# Tuning a minibinder against a bacterial carbohydrate kinase

A phenylalanine on an accessible β-strand is the landmark of this site on a bacterial carbohydrate kinase, offering a binder both a backbone to pair with and a ring to lean against. Everything said here about structures and binding comes from computational predictions, with nothing measured.

Target sequence: MNLAEQEKPRAFGTGLIALDLVTSANLNLPILAWAGGTCGNVLSILAYLGWESYPIARMNGDPASERVKADMSRWGVKLDFASCEPTSHTPIIIQEIRRGRDGSPTHRFSWSCPRCGQWLPSFRPVTRHAVDVVGDEIKRAQVFFLDRVSRAALTLAARAADAGAIIMFEPAGKSDPKLFAEALQLAHIVKYADQRLSDADGAMTSGTATVLEVQTTGIQGLRYRHRLAEHPSDWVHLPAVSAPQLVDNCGSGDWCSAGLLSKIAPAGLSGLRSANIEHLTDALRYGQALAAWNCAFEGARGGMYAVERERFDDLIGKILDGCLGGPIPGLKVVAEETVSCPACPPAMHGRPERSHNSPLRRKMLSRRVA

Starting minibinder, 74 residues: MKFREVRLIDDGEEVLTVRRVGGNFFIDVSIKTPAQRRAAIRLMRWLLENAKLSKNELDALDEALTYFEDEARQ

Predicted complex (target, then binder):
Amino acid sequence: MNLAEQEKPRAFGTGLIALDLVTSANLNLPILAWAGGTCGNVLSILAYLGWESYPIARMNGDPASERVKADMSRWGVKLDFASCEPTSHTPIIIQEIRRGRDGSPTHRFSWSCPRCGQWLPSFRPVTRHAVDVVGDEIKRAQVFFLDRVSRAALTLAARAADAGAIIMFEPAGKSDPKLFAEALQLAHIVKYADQRLSDADGAMTSGTATVLEVQTTGIQGLRYRHRLAEHPSDWVHLPAVSAPQLVDNCGSGDWCSAGLLSKIAPAGLSGLRSANIEHLTDALRYGQALAAWNCAFEGARGGMYAVERERFDDLIGKILDGCLGGPIPGLKVVAEETVSCPACPPAMHGRPERSHNSPLRRKMLSRRVA
Amino acid sequence: MKFREVRLIDDGEEVLTVRRVGGNFFIDVSIKTPAQRRAAIRLMRWLLENAKLSKNELDALDEALTYFEDEARQ
């Protein structure tokens, strides 16, 4: 056997990569900033799991883009194609946590800066320019992930597929029906929340390339069907893996997606096509265990910050065995950085409402989300 | 469908409000029970399918919906 150093599997992807801002009605609390978005989370979690992850995006020089890139870079995400457009379009999503009259928390999602009222940047897909910049590098992918359809995303996906990559499509929101149908024809794995697509409109009915279709069903777990033989299987139900603690279920679908890919996809499409039912089931259960793990922590990727990587593997094994329950002691890192509105003119000077212990290092910028 | 505001009210309390104010788009959520969660998810899905929404509003509603669909079992 050749003992040369083993190459990491490579994931490329394009879609929603965002800056999440979490605020409070209490103006004495800091604004917390977090890199997010489904595509951003999946690629970052894969990097955490030992993949080379390549986001293809429009993160070019503005403050929101720089914060997202800094967070991703902390985890070893490869930013070679993160700024592959001449104009920047990094979405900013604000969540304000408020108290209702009965003291329970409520959430306001907004798309305007709470300080100046300006409309925040929105998502826009990459263009043909990005296709040209990525060029033949797309052929190195074992996985191409997308959660938003566009002509450029589908061109990249088709080229990746021709070179042997698995195309994973996690459809979100309403999209152009022609591009959506084309995505279903290209995708080998399609994953979505139950009722986002009817069974009649699902990937096994509509797409010819699809090997695995997954519907997540919340506390019921998930169901899947596959085409490892000539014909689609019936739906198989996998009950949910129990979370050791329920703190925040944000991002659990993305952990499930990354966990699934990490187990079934490192050899690309040829590996997926040679899988058996046991391999699919084990990969899906691993994804469920990662989702359950992250629910014990705040934020969509809190589980990446909680423990050393070696302990992470052990704890996931315990979750899979049903041997881990109850609170997990974790190191909470307090974010003390004040974030300026990227849509405002430079704000008139004002004093921060929060004390600082010391300047935060770059790696701590996004450790705490409400 | 066009709208200024859509509310889901249960027992006199707002569970979900989707509104447009001064060109801005807000989604307010206060879920206390599993039945409220299911109803809020159904309403957000219905809006994605039937409402006249800009690209930004579609993305916004989708992210909020995904947040609540990611329910975990204890």

That phenylalanine is target F109. In the starting model, the binder's third strand paired with target H107 and F109, its second helix ran past target W111, W119, R148 and R196, and its C-terminal tail reached the loop around target N249. Each variant was made from the best design so far, called the template, and compared with it. All mutations are in the binder.

## 1. F26A+L65R

The predicted effect of F26A+L65R was negative. In the template, F26 on the third strand lay against target R108 and S110, while L65 on the second helix touched target R196.

The variant could not be placed reliably, so its contacts are unknown. Alanine would remove most of the surface at binder position 26, and arginine might repel target R196, but either could have been responsible. The starting design remained the template.

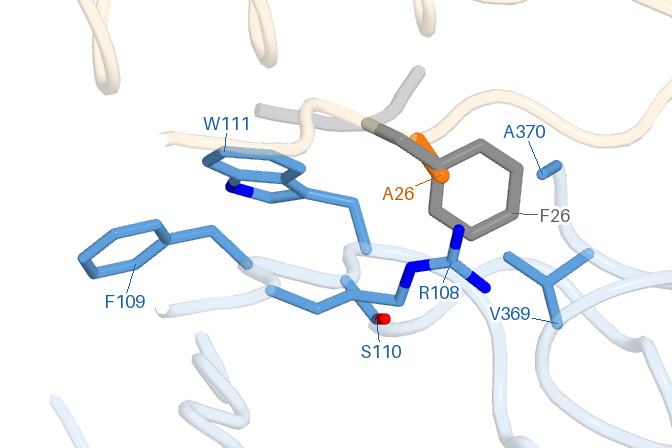
F26A is shown near target R108, F109, S110 and W111, with the old side chain gray, the new one orange and target residues blue. Each close-up shows one of several predicted models, with close polar atoms joined by dashes; the text follows the consensus of the predictions, so the two can differ.

## 2. D59Q+R73G

D59Q+R73G scored above the template. On the second helix, D59 had formed a salt bridge with target R148, whereas Q59 rested against target F123 and hydrogen-bonded to its backbone. In the tail, R73 had engaged target I219, A240, S242 and A243, while G73 only grazed target G218.

Binder L65 and T66 also lost contact with target R196, and binder D70 ended up near the acidic target E170 and D254. These contacts do not readily explain the gain. Glycine may have let the tail settle more comfortably, or glutamine may have suited its surroundings. Both mutations were carried forward.

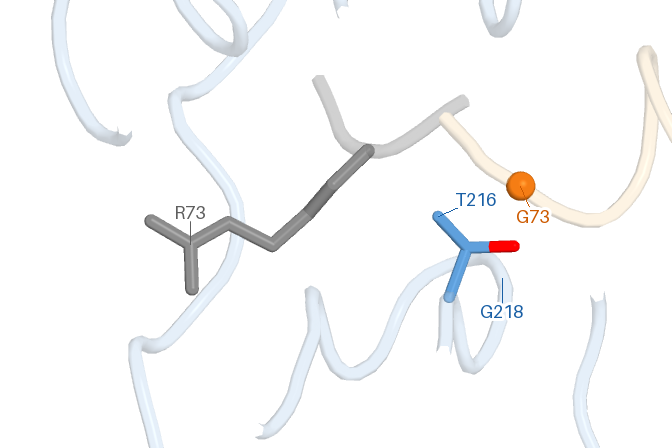
R73G is shown beside target T216 and G218, with the old binder laid onto the new pose.

## 3. R19I+F68I

R19I+F68I was predicted to be neutral. Replacing R19 on the second strand removed a positive charge near target R108, leaving a faint contact. On the second helix, F68 had leaned on target F109, but I68 found no consistent partner.

Relief of repulsion may have offset the lost aromatic contact, or neither change mattered much. The template was kept.

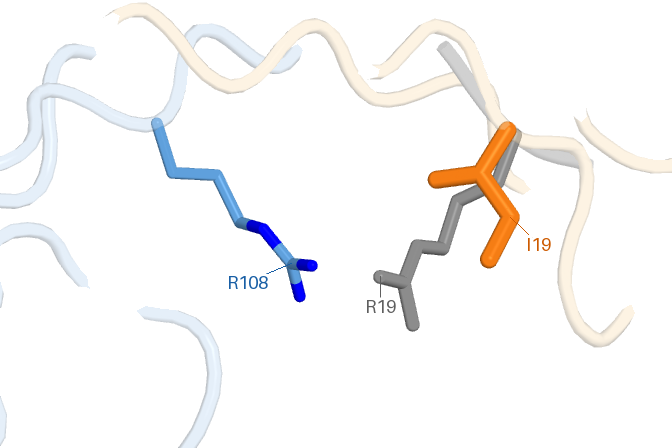
R19I is shown next to target R108.

## 4. F26L+E57H

Predicted binding was weaker with F26L+E57H. Binder L26 still touched target R108 and S110, as the phenylalanine had. On the second helix, E57 had rested against target W119, which H57 hardly reached.

A flat ring may cover the target arginine better than leucine can, although the reduced tryptophan contact is an equally plausible cause. Neither mutation was retained.

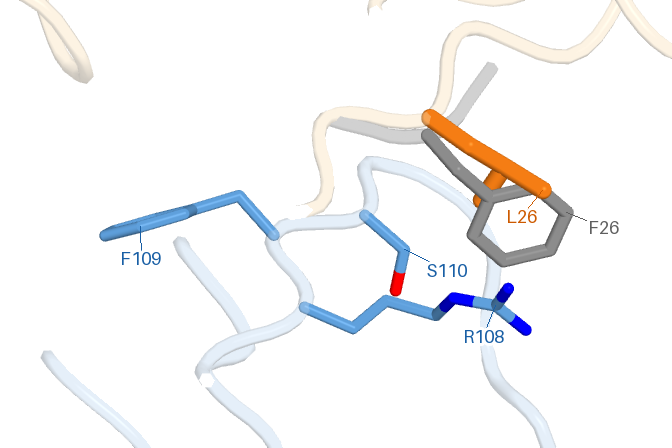
F26L is shown with target R108, F109 and S110.

## 5. D62E+Y67R

D62E+Y67R left predicted binding essentially unchanged. Both positions lie on the second helix. Binder D62 had formed salt bridges with target R148 and R196, and the longer E62 gave these up, lying against target G173 and K174. Binder R67 kept the tyrosine's contact with target F109 but exchanged those with target Q95 and C250 for a salt bridge to target D20.

The new charge pair may have compensated for the losses. The template stayed as it was.

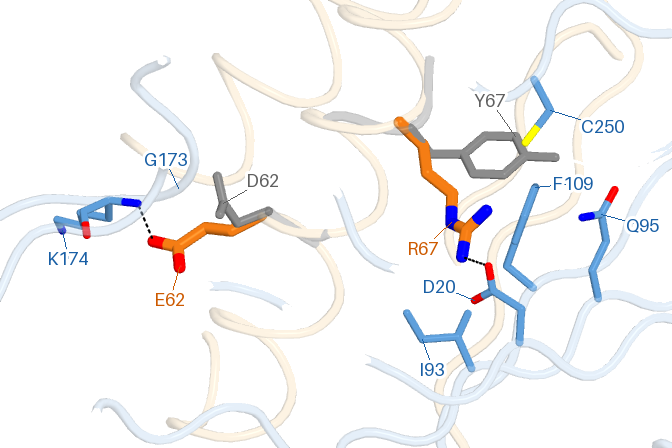
Y67R and D62E are shown among target D20, Q95, F109, G173, K174 and C250.

## 6. F68Y+E69A

F68Y+E69A scored below the template. At the end of the second helix, Y68 preserved the contact with target F109. Binder E69 had touched target A193 and formed a salt bridge with target R196, whereas A69 sat against that arginine with no charge to offer.

Binder L65 and T66 regained target R196, while binder D62 lost target G173. The missing salt bridge is a likely cause, though this pair did not isolate it. Both mutations were dropped.

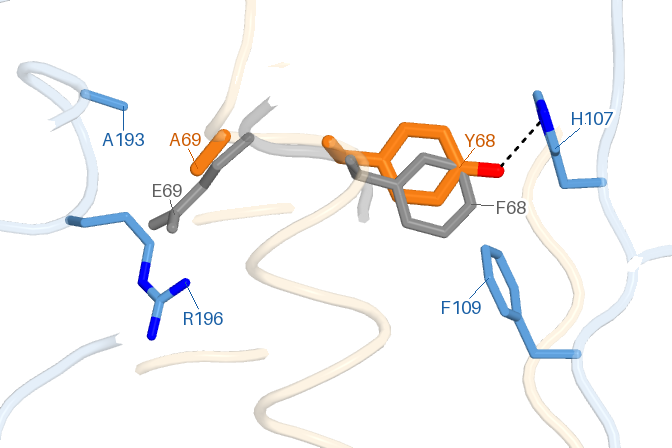
F68Y and E69A are shown with target H107, F109, A193 and R196.

## 7. R42K+D70K

R42K+D70K was predicted to be deleterious. Position 42 on the first helix had no lasting target contact with either side chain. In the tail, D70 had sat near the like charges of target E170 and D254. Binder K70 formed a salt bridge with target E170 and a backbone hydrogen bond with target G253.

Elsewhere, however, binder D62 lost its salt bridge to target R148, and binder E63 lost contact with target I93. Satisfying one charge may have disturbed the seating of the helix. The template was unchanged.

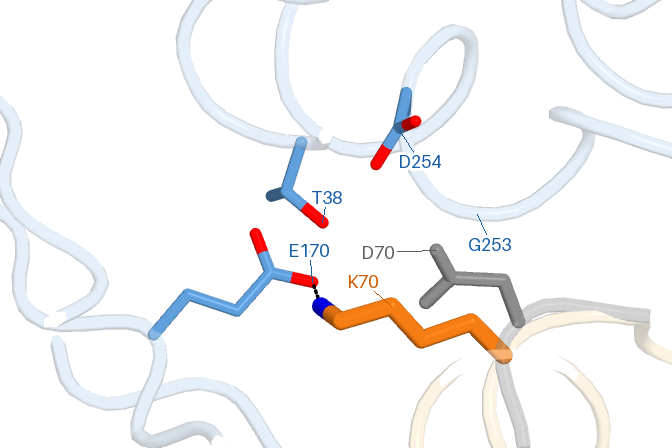
D70K is shown among target T38, E170, G253 and D254.

## 8. I27M+A60F

The modelled interaction got much weaker with I27M+A60F. Binder I27 on the third strand and A60 on the second helix had both touched target W111. M27 kept the backbone pairing with target F109, but its side chain now lay against that residue instead of the tryptophan. Binder F60 still contacted target W111.

Binder E63 lost its hydrogen bond to target W111, and binder E57 lost target W119. This suggests crowding around the tryptophans, from either mutation or both. Neither was kept.

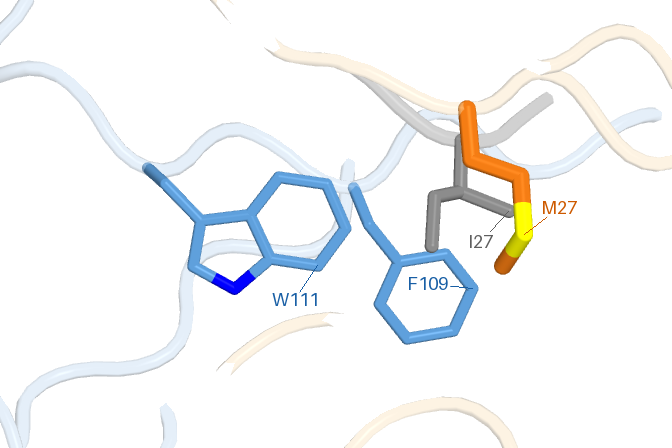
I27M is shown beside target F109 and W111.

## 9. F26Y+G73H

F26Y+G73H had a negative predicted effect. Binder Y26 covered target R108 and S110 just as phenylalanine had. In the tail, H73 reached target L246, replacing glycine's light touch on target G218.

Binder V29 lost its side-chain contact with target F109, while the second helix gained contacts with target R196. These mixed changes offer no clear explanation, and the template was retained.

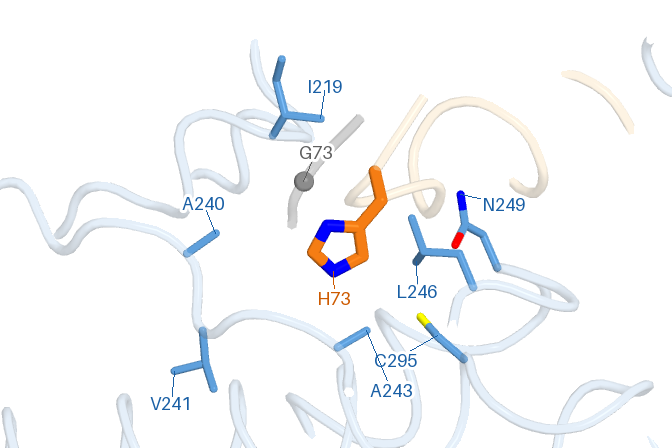
G73H is shown near target I219, A243, L246 and N249, with the old binder laid onto the new pose.

## 10. D70L+G73N

D70L+G73N scored far below the template. Binder L70 removed the like-charge pairing but put a hydrophobic side chain against target E170. Binder N73, like glycine, only brushed target G218.

Farther away, binder F25 lost target W111, binder Q59 no longer rested on target F123, and binder D62 moved its hydrogen bond from the backbone of target G173 to that of K174. The tail changes may have shifted the wider interface. Neither was carried forward.

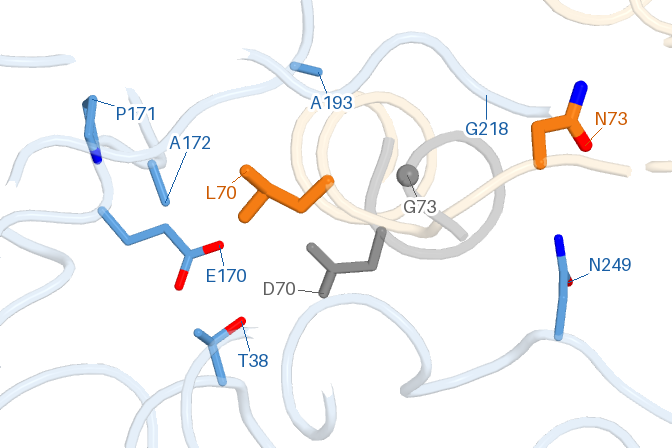
D70L and G73N are shown with target T38, E170, A193, G218 and N249.

## 11. D28T+N56R

Predicted binding was stronger with D28T+N56R. On the third strand, D28 had formed a salt bridge with target R108, whereas T28 made only glancing contact with target T106, H107 and R108. On the second helix, R56 lay against target W119, as asparagine had.

Binder S30 gained a hydrogen bond to target T106, and binder Y67 gained contact with target H107. Threonine favors β-strands and may have steadied the pairing, while arginine can offer a tryptophan more surface. Their contributions were not separated, and both entered the template.

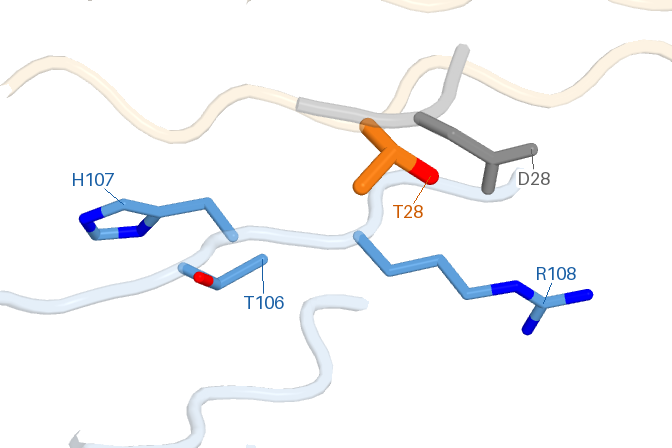
D28T is shown alongside target T106, H107 and R108.

## 12. K52D+E71Q

K52D+E71Q scored about level with the template. Binder position 52, in a loop, had no consistent target partner with either charge. In the tail, Q71 kept the glutamate's contact and hydrogen bond with target N249, though the backbone hydrogen bond to target T216 disappeared.

An amide can hydrogen-bond to asparagine much as a carboxylate can, so the charge was probably dispensable here. The variant was not adopted.

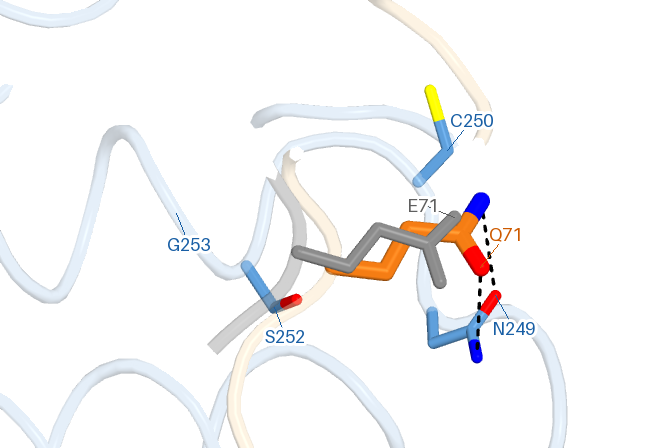
E71Q is shown with target N249, C250, S252 and G253.

## 13. F25I+E69F

With F25I+E69F, the modelled interaction got weaker. On the third strand, I25 retained the phenylalanine's contacts with target W111 and W119. Binder F69 lost the salt bridge to target R196 and scarcely reached target A193, and binder Y67 let go of target Q95 and H107.

The loss of the glutamate was again a plausible cause, although the smaller side chain at binder position 25 may have contributed. The template stood.

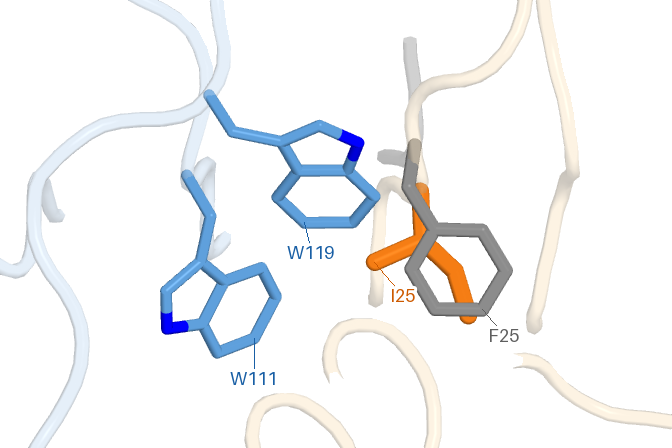
F25I is shown beside target W111 and W119.

## 14. E69Q

E69Q alone was predicted to be strongly deleterious. Glutamine is nearly the size of glutamate but carries no charge. The salt bridge to target R196 vanished, leaving only slight contacts with target P171, A193 and T216, and binder E71 lost its hydrogen bond to target N249.

This single mutation was the clearest evidence that the negative charge at binder position 69 mattered, a reading that also fits the alanine and phenylalanine variants. The template kept E69.

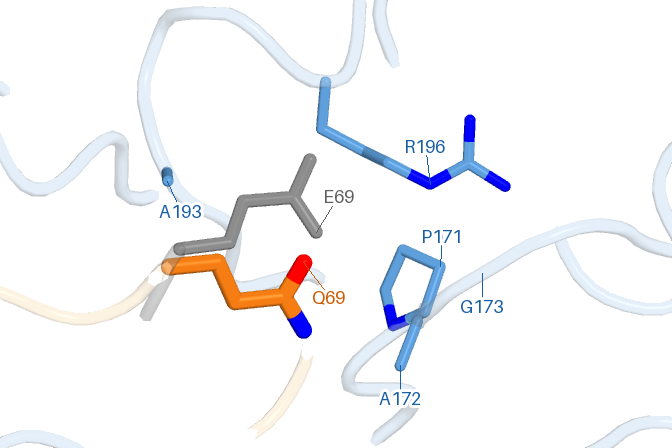
E69Q is shown among target P171, A172, G173, A193 and R196.

## 15. V29Q+R38T

V29Q+R38T had a large negative predicted effect. On the third strand, Q29 kept valine's backbone pairing with target H107 and added a further hydrogen bond and side-chain contact there. Position 38 on the first helix had no persistent target contact before or after.

Meanwhile, binder Y67 and F68 lost target H107, and binder S30 lost its hydrogen bond to target T106. Glutamine may have displaced its aromatic neighbors, though an effect of R38T on the binder's fold cannot be excluded. Both were discarded.

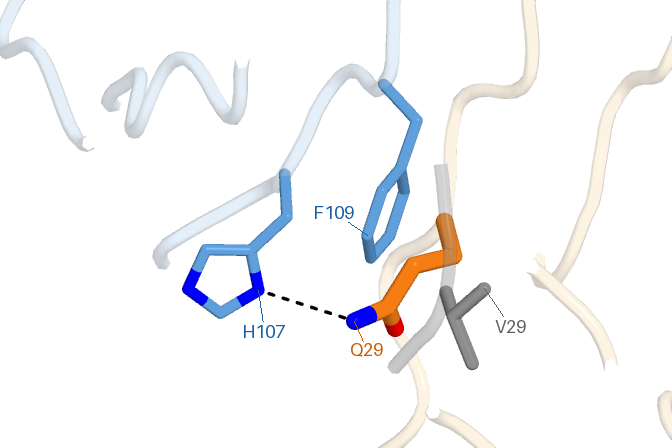
V29Q is shown next to target H107 and F109.

## 16. I27V

I27V was predicted to be beneficial. Valine, one carbon smaller, preserved both the third strand's backbone hydrogen bond with target F109 and the contact with target W111. Binder A64 now reached target F109, while binder Q59 lost a hydrogen bond to target S122.

A compact β-branched residue probably let the second helix sit closer to the target strand, which would also fit the result with the longer methionine. This variant became the template.

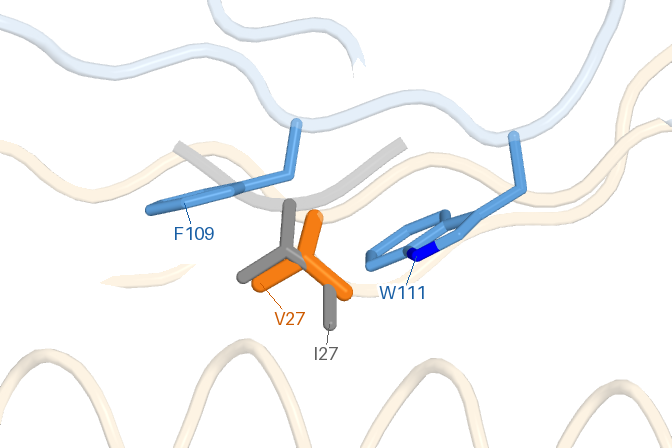
I27V is shown with target F109 and W111.

## The resulting design and the target's preferences

The best design overall was variant 16, which carried I27V+D28T+N56R+D59Q+R73G. It scored far above the starting design, and its interface was predicted with confidence.

Final sequence: MKFREVRLIDDGEEVLTVRRVGGNFFVTVSIKTPAQRRAAIRLMRWLLENAKLSKRELQALDEALTYFEDEAGQ

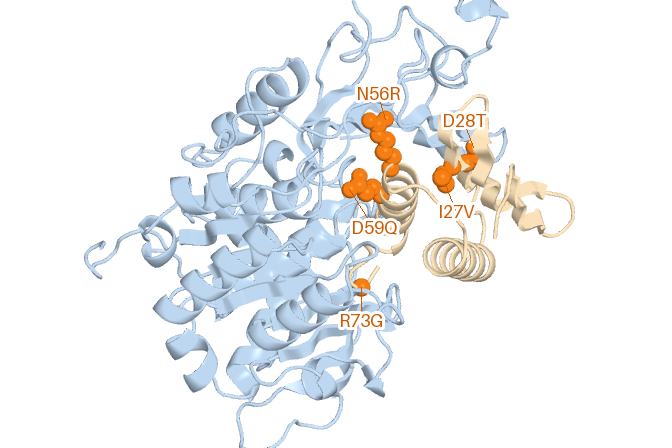
The whole final complex is shown with the target pale blue, the binder pale orange and the side chains that differ from the start as orange spheres.

The predictions favored a binder strand that pairs with target H107 and F109 through compact β-branched residues. V27 had direct support, while the evidence for T28 and V29 came from double mutations. Beside them, the best design kept F25 against target W111 and W119, and F26 over target R108 and S110.

On the second helix, the clearest preference was for glutamate at position 69, opposite target R196. The favored helix also placed small alanines at 60 and 64 against target W111, R56 against target W119, and Q59 by the backbone of target F123. Binder D62, Y67 and F68 were well connected, but could be replaced in pairs of mutations with little net predicted effect. In the tail, the predictions favored keeping D70, despite its acidic neighbors, along with glycine at 73.

The models argued most directly against removing the charge at binder position 69. With less certainty, because those mutations came in pairs, they also disfavored longer or bulkier side chains at binder positions 27, 29 and 60, and replacement of binder F26, D70 or G73. An added salt bridge or hydrogen bond did not ensure stronger predicted binding when nearby contacts were lost along with it.